# Designing a nanobody against the Lj965 prophage protein

Our target is the Lj965 prophage protein from Methanosarcinaceae, possibly just one domain of it: MSTLTNEEAKNYCRMEKKYLGNNMFYMPGEVHIPLHSVDRECEFILTVRINRVELTKASFQNRVRKSVVLLRIDLGGRMHRNPNHEDVPCPHIHIYKDGYDARWAYPLPSEFSDPSDAFKTLQEFMDYCNITLKPPIQKGLELY

Our starting nanobody, numbered sequentially along the chain, is: EVQLVESGGGLVQAGGSLRLSCVASGIDISTDEMAWYRQPPGNERDWVATIYGGRTYYADSVKGRFTVSRDNAKNTLYLQMNSLEPEDTATYYCWDAFDFIWGQGTLVTVSS

A model of the two together, with the target as the first chain:
């Protein structure tokens, strides 16, 4: 497992990220989308999950070095207990902290204007992660 | 005390099969997003498979060969690995995505 300093994690969070593939992605469901830094020296993974039954239940996450979670938003799920034993209600954002992985969660920042709308929140999350060339993710109407 | 404990690793010939287990205690994993990762020698830990919401997802390198499942009565996550190749050699970890909890790992060695 890779350990990042807080400064490294901040730098990765700020780094411009681009989707360089040719795939179209559909929600609800779950996808793992590779992203690259502008110079292609750093790889990131955007994980997008929207529940097929409870469409307000979703999780959006950005990882570096294949497994290190930088940021994650949880919508419509359970409370999270922080390392200081305080509970943070959902929705919340997890932010990487050296020595804690992404175990620290906080209320959503004001950049997230409507957490009841998972697709809007996804677009805002990609902006928050500085994903400037976004993977094409569409709302799909699926028959069960 | 929340713990995830992997077992079932070992030495196997190429083309063989293994089933890994991850037993959870102190946490109920029945509805959690659970995943398997693997760390090849000298490399970063890399995603293998996820189970969540009655669905499973796989890395391209393992599709069709590996199957993730769980037994909620035993609070246990499984990884069935078939048609093993030397490049599958790694320490395999289970991970609970809701609480960011890793197991200790179980070593799989695939000989040619």
């Amino acid at each position: 497992m890779s350990t990042l300093t807080n400064e490294e994690a901040k730098n990765y969070c700020r780094m411009e990220k681009k989707y360089l593939g040719n795939n179209m992605f559909y929600m609800p469901g779950e996808v793992h989308i590779p992203l690259h830094s502008v110079d292609r020296e750093c790889e990131f993974i955007l994980t997008v999950r929207i529940n097929r039954v409870e469409l307000t239940k979703a999780s959006f996450q950005n990882r570096v070095r294949k497994s290190v979670v930088l940021l994650r938003i949880d919508l419509g799920g359970r409370m999270h207990r922080n390392p200081n034993h305080e509970d943070v209600p959902c929705p919340h954002i997890h932010i990487y902290k050296d020595g804690y992985d992404a175990r620290w969660a906080y209320p959503l920042p004001s950049e997230f204007s409507d957490p009841s709308d998972a697709f809007k929140t996804l677009q805002e999350f990609m902006d928050y992660c500085n994903i400037t060339l976004k993977p094409p993710i569409q709302k799909g109407l699926e028959l069960y | 005390e929340v713990q995830l404990v992997e077992s079932g690793g070992g030495l196997v010939q190429a083309g063989g099969s293994l089933r890994l287990s991850c037993v959870a205690s102190g946490i109920d994993i029945s509805t959690d997003e659970m995943a398997w990762y693997r760390q090849p020698p000298g490399n970063e830990r890399d995603w293998v498979a996820t189970i969540y919401g009655g669905r499973t997802y796989y890395a391209d390198s393992v599709k069709g060969r590996f199957t993730v499942s769980r037994d909620n009565a035993k609070n246990t996550l499984y990884l069935q690995m078939n048609s093993l190749e030397p490049e599958d050699t790694a320490t395999y970890y289970c991970w609970d995505a809701f609480d960011f909890i890793w197991g200790q790992g179980t070593l799989v060695t695939v000989s040619s």

Every structure here is predicted, and every verdict on binding is computed from those structures rather than measured.

## 1. F98→Y + F100→N

We begin in the binder's CDR3 with F98→Y + F100→N, and get a far poorer predicted binder. In the starting design, F98 rests against the target's R78, while F100 nestles among the target's V69, R72, H94, A102 and R103. The mutant has no reliable pose. We might suspect that a small, polar asparagine cannot replace that ring, but we cannot separate the two changes here.

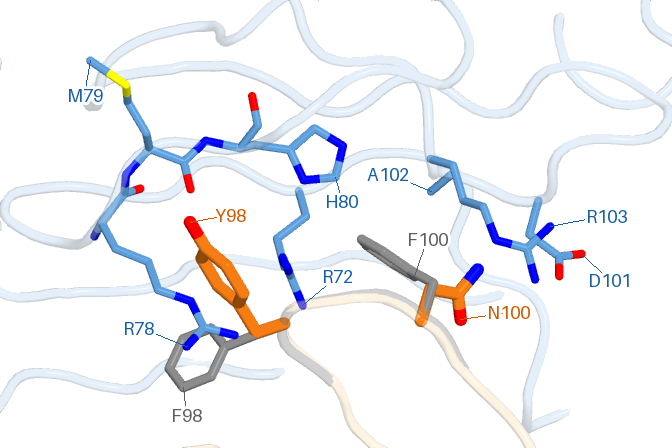
F98→Y + F100→N is laid onto the starting pose near the target's R78 and R103, with old side chains gray, new ones orange and target residues blue. Throughout, dashed lines are the polar contacts of just the one model drawn; the text follows the consensus of the predictions, so the two can differ.

## 2. D99→N

Next door, D99→N is predicted to diminish binding sharply. The aspartate only grazes the target's R78, H80 and R103, yet without it the model cannot place the binder with confidence. Such faint contacts don't explain the loss, though a negative charge may be useful near these arginines.

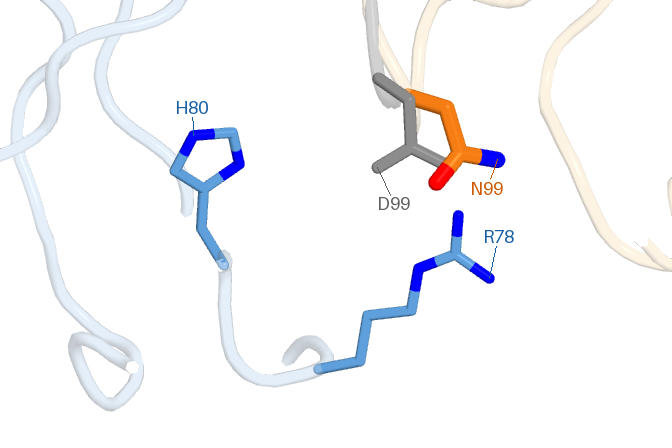
D99→N is laid onto the starting pose beside the target's R78 and H80.

## 3. R55→K + F100→Y

The pair R55→K + F100→Y comes out behind in the prediction. The binder's R55, in CDR2, lies against the target's R52 despite their like charges, and lysine keeps that charge. Tyrosine adds a hydroxyl to the closely surrounded ring at 100. With no dependable pose, either change could be responsible.

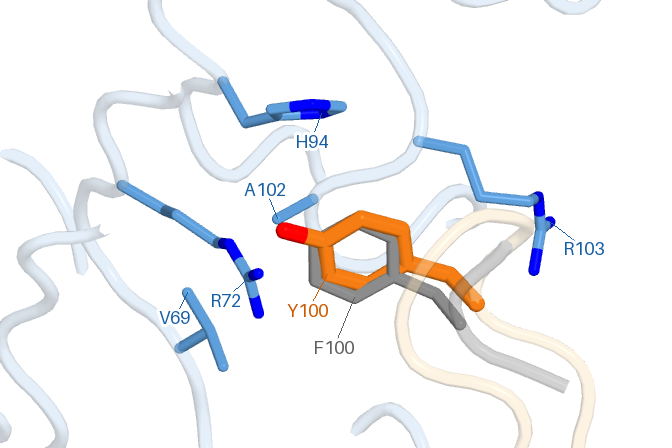
F100→Y is shown with the target's V69, R72, H94, A102 and R103.

## 4. E33→A

In CDR1, E33→A is expected to hurt badly. The binder's glutamate forms a salt bridge with the target's R49 while sitting close to the target's negative E30. Alanine removes both the attraction and the repulsion, and no convincing pose remains. It may simply be too short to engage R49.

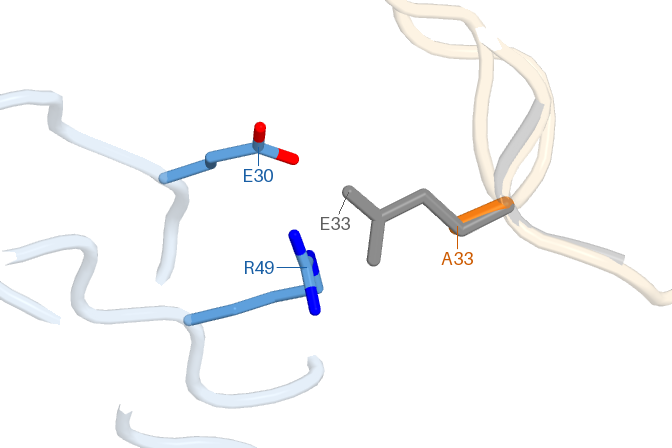
E33→A is laid onto the starting pose near the target's E30 and R49.

## 5. T31→I + Y52→E

Now take T31→I + Y52→E, a far better predicted binder that becomes the current lead. In CDR1, T31 has no consistent partner, whereas isoleucine leans on the target's R78. In CDR2, the tyrosine against the target's R49 gives way to a glutamate that just brushes the target's R49, N51 and K57. The binder's W95 loses touch with the target's V69. Both added packing and a complementary charge could help, and we cannot divide the credit.

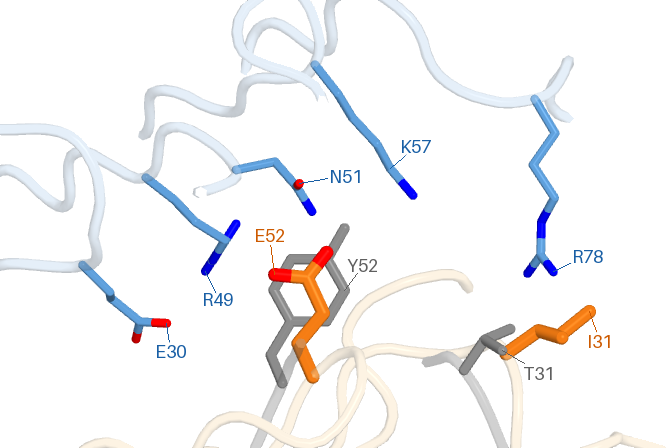
T31→I + Y52→E is shown with the target's E30, R49, N51, K57 and R78.

## 6. F98→Y

On this background, F98→Y alone is predicted to boost binding, so we keep it. The ring still lies against the target's R78, and the residue now forms a hydrogen bond to the backbone of the target's M79. That bond is a plausible source of the gain. It also points to F100→N as the trouble in our first mutant, although the background differs.

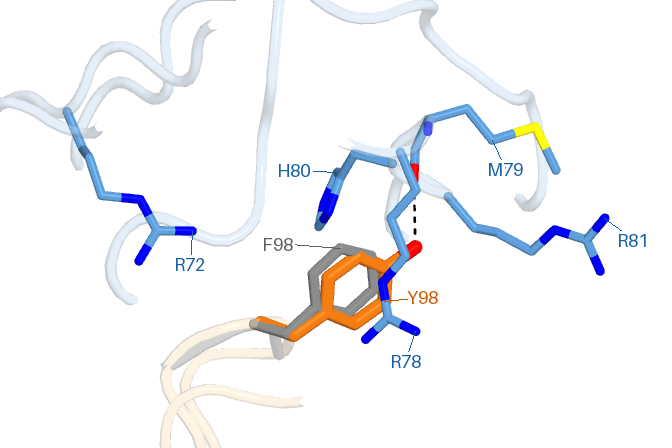
F98→Y is shown near the target's R78, M79 and H80.

## 7. F100→Y

Try the same hydroxyl at another position, F100→Y, and the mutant is less likely to bind, by the model. Tyrosine keeps the target's V69, A102 and R103 and reaches its D101, but lets go of R72, H94 and the backbone hydrogen bond to R103. The binder's A97 and Y98 lose hydrogen bonds too. New salt bridges, from the binder's E33 and E52 to the target's R72 and K57, do not compensate. This site seems to fit phenylalanine closely.

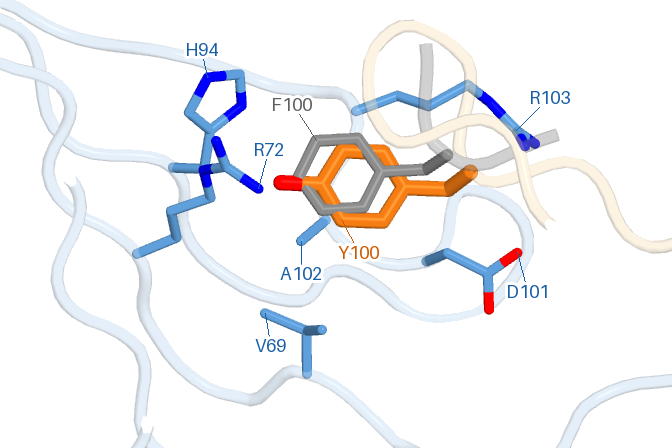
F100→Y is shown among the target's V69, R72, H94, D101, A102 and R103.

## 8. E52→L

With E52→L we fall far behind in the prediction. In the current lead, the binder's E52 has settled into a salt bridge with the target's R49, whereas leucine finds no lasting contact. A hydrocarbon side chain cannot pair with the target's R49 or K57, which suggests that the acid earns its place.

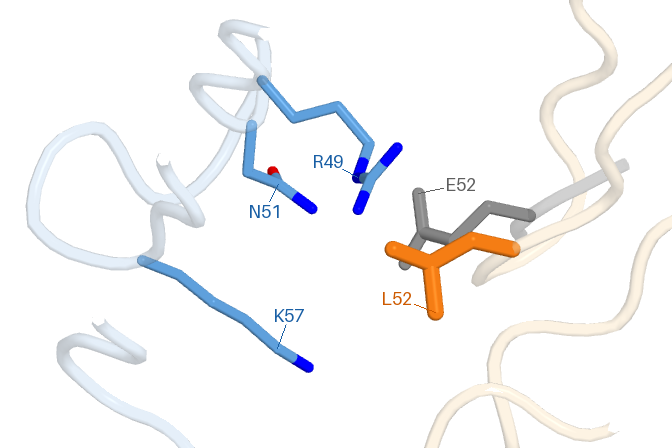
E52→L is shown near the target's R49, N51 and K57.

## 9. Y57→R

Further along CDR2, Y57→R leaves predicted binding about the same. The tyrosine lies over the target's G29 and E30. Arginine makes a salt bridge with E30 and a hydrogen bond to the target's H32, but the binder's E44, W47 and T50 lose packing against the target's K66, H32 and E30, respectively. Gains and losses appear to cancel, and the current lead stays.

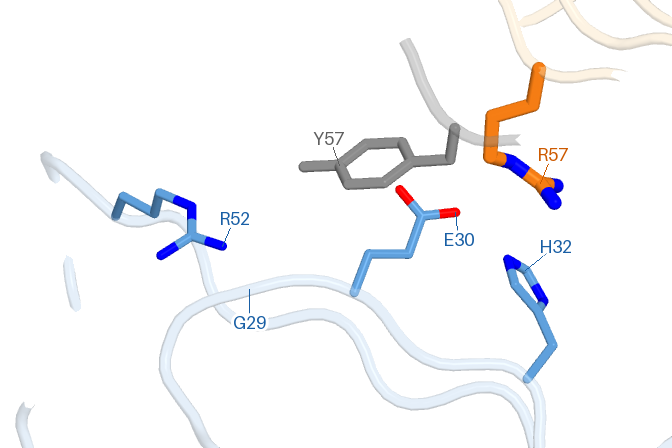
Y57→R is shown with the target's G29, E30, H32 and R52.

## 10. Y57→W + Y98→D

Together, Y57→W + Y98→D are expected to hurt. Tryptophan keeps contact with the target's E30 but not its G29. Aspartate forms a salt bridge with the target's R72, giving up the packing on R78 and the bond to M79, and the binder's D99 loses its backbone hydrogen bond to the target's R103. Losing the ring at 98 may be the cost, though tryptophan could contribute.

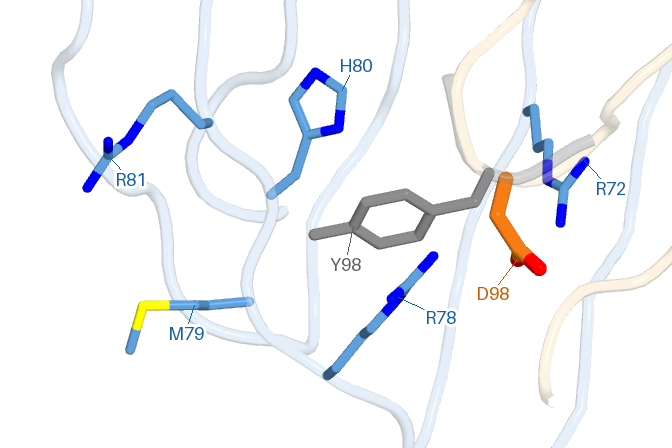
Y98→D is shown near the target's R72, R78 and M79.

## 11. Y57→F + Y98→F

Removing two hydroxyls, Y57→F + Y98→F, gives a poorer predicted binder. The rings still meet the target's E30 and R78, respectively, but the hydrogen bond to its M79 disappears, as does the salt bridge from the binder's E52 to the target's R49. We have already seen tyrosine beat phenylalanine at 98, so that reversal could be enough. The effect of F57 remains unknown.

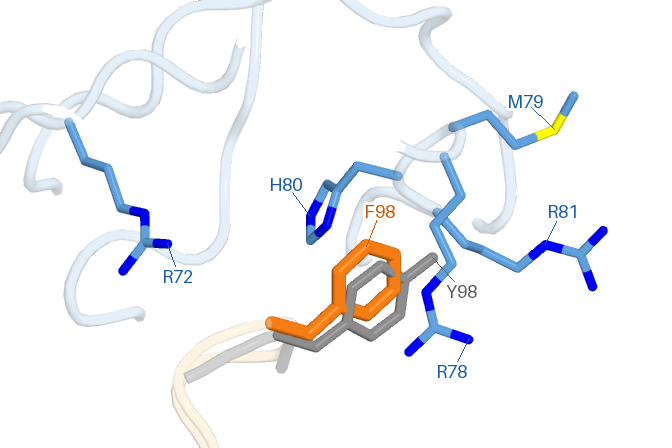
Y98→F is shown beside the target's R78, M79 and H80.

## 12. I31→L + F100→L

The double change I31→L + F100→L is predicted to diminish binding. L31 scarcely reaches the target's R78. L100 holds on to the target's H94 and A102 but loses V69, R72 and R103, and the binder's A97 and D99 lose their backbone hydrogen bonds, although new contacts form elsewhere. Both changes thin the packing, so being hydrophobic is probably not enough at one or both sites.

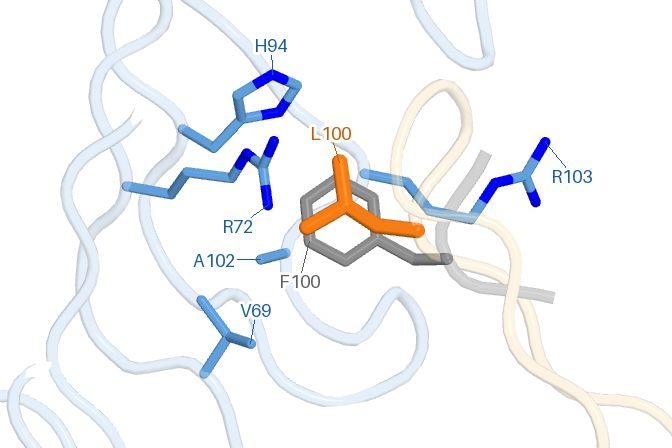
F100→L is shown with the target's V69, R72, H94, A102 and R103.

## 13. I101→V

Trimming the end of CDR3 with I101→V makes no real difference to the prediction. Either side chain only skims the target's R103, so the missing carbon presumably has little to do. We stay with isoleucine.

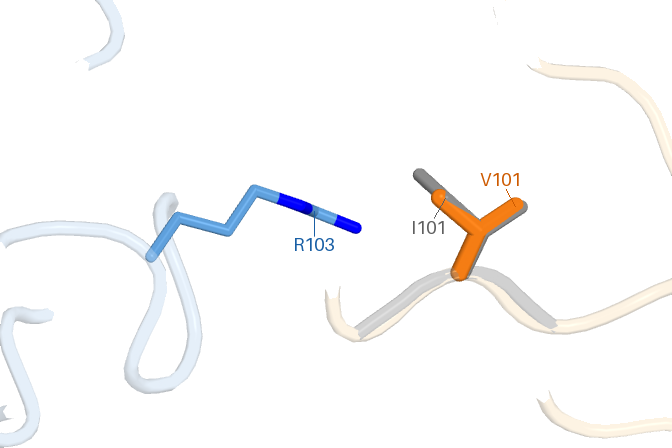
I101→V is shown beside the target's R103.

## 14. Y57→N

Back in CDR2, Y57→N comes out ahead in the prediction and becomes the current lead. Asparagine stays against the target's E30 and no longer touches its G29. A compact amide may suit this acidic neighbor better than a bulky side chain, but the contacts here offer no clear explanation.

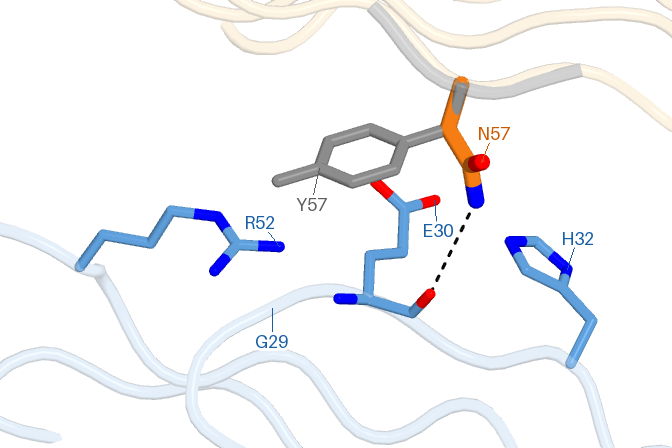
Y57→N is shown with the target's G29, E30, H32 and R52.

## 15. Y98→H

With Y98→H, the mutant is about as likely to bind, by the model. Histidine keeps a ring against the target's R78 and forms a hydrogen bond to that residue instead of M79. The binder's R45 also picks up the target's M1. One polar ring apparently substitutes for another, and the current lead keeps its tyrosine.

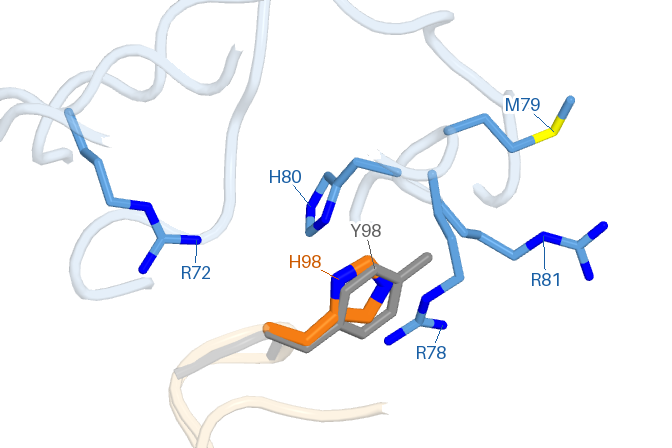
Y98→H is shown near the target's R78, M79 and H80.

## 16. E33→L + Y98→H

Combining E33→L + Y98→H is expected to help, and we carry both forward. Leucine gives up the salt bridge with the target's R49 but still packs against it. Histidine again packs on and bonds to the target's R78, now adding a backbone hydrogen bond to its H80.

Because histidine alone is neutral, the gain probably comes from leucine or from the pairing. Recall how badly alanine fares at 33 in the starting design. This position may need reach more than charge, especially with the binder's E52 now supplying an acid nearby.

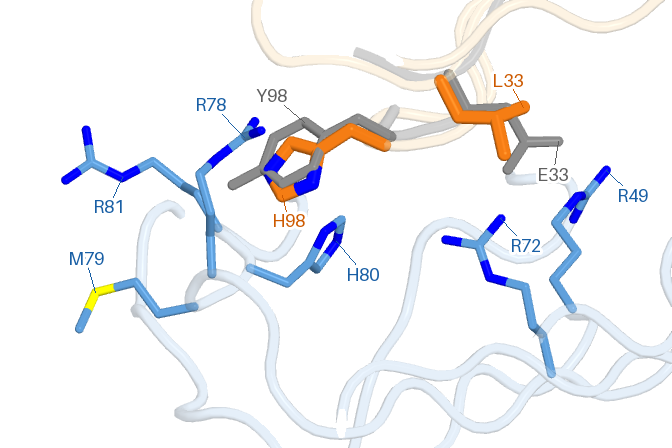
E33→L + Y98→H is shown near the target's R49, R78 and H80.

## 17. H98→T

The change H98→T yields a poorer predicted binder, so histidine stays. Threonine only brushes the target's R72, R78 and H80, losing histidine's packing and hydrogen bonds, while the binder's W95 regains the target's V69. Threonine is polar too, but probably lacks the reach and flat face to lie along R78.

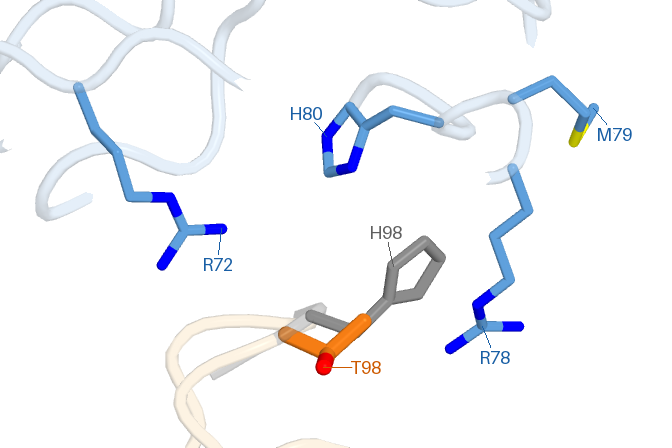
H98→T is shown with the target's R72, R78, M79 and H80.

## What this target wants

The best design overall comes from mutant 16: EVQLVESGGGLVQAGGSLRLSCVASGIDISIDLMAWYRQPPGNERDWVATIEGGRTNYADSVKGRFTVSRDNAKNTLYLQMNSLEPEDTATYYCWDAHDFIWGQGTLVTVSS

It carries T31→I + E33→L + Y52→E + Y57→N + F98→H and is a far better predicted binder than the start, with a confidently modelled interface.

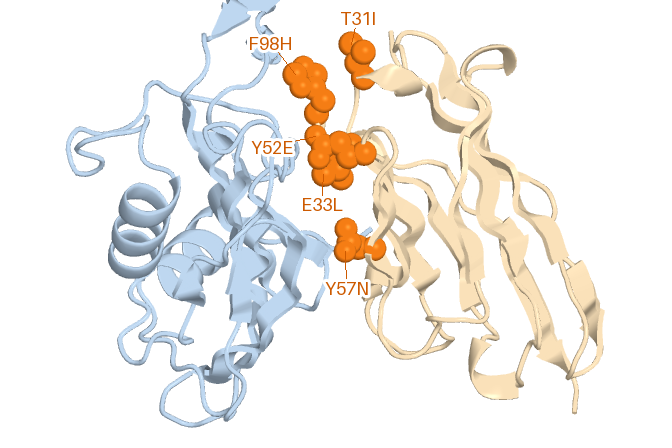
The final complex shows the target in pale blue and the binder in pale orange, with side chains that differ from the start as orange spheres.

In the binder's CDR3, the predictions favor phenylalanine at 100, among the target's V69, R72, H94, A102 and R103, and an aspartate at 99. At 98 they favor a ring that can hydrogen-bond, histidine or tyrosine, against the target's R78. The binder's I31 and D32 meet that same arginine with packing and a salt bridge.

Around the target's R49 and K57, the favored pairing is leucine at binder position 33 for packing and glutamate at 52 for charge. At binder position 57, asparagine does best and, in the final model, hydrogen-bonds to the target's E30. The binder's framework also contributes through Y37, E44, R45, D46, W47 and W102, although none of these is tested.

The predictions argue against replacing the binder's F100, neutralizing its D99 or E52, or shrinking positions 33 and 98. They also give us no reason to chase salt bridges at the expense of packing: on this arginine-rich surface, they favor well-placed acids alongside side chains that lie snugly against the arginines.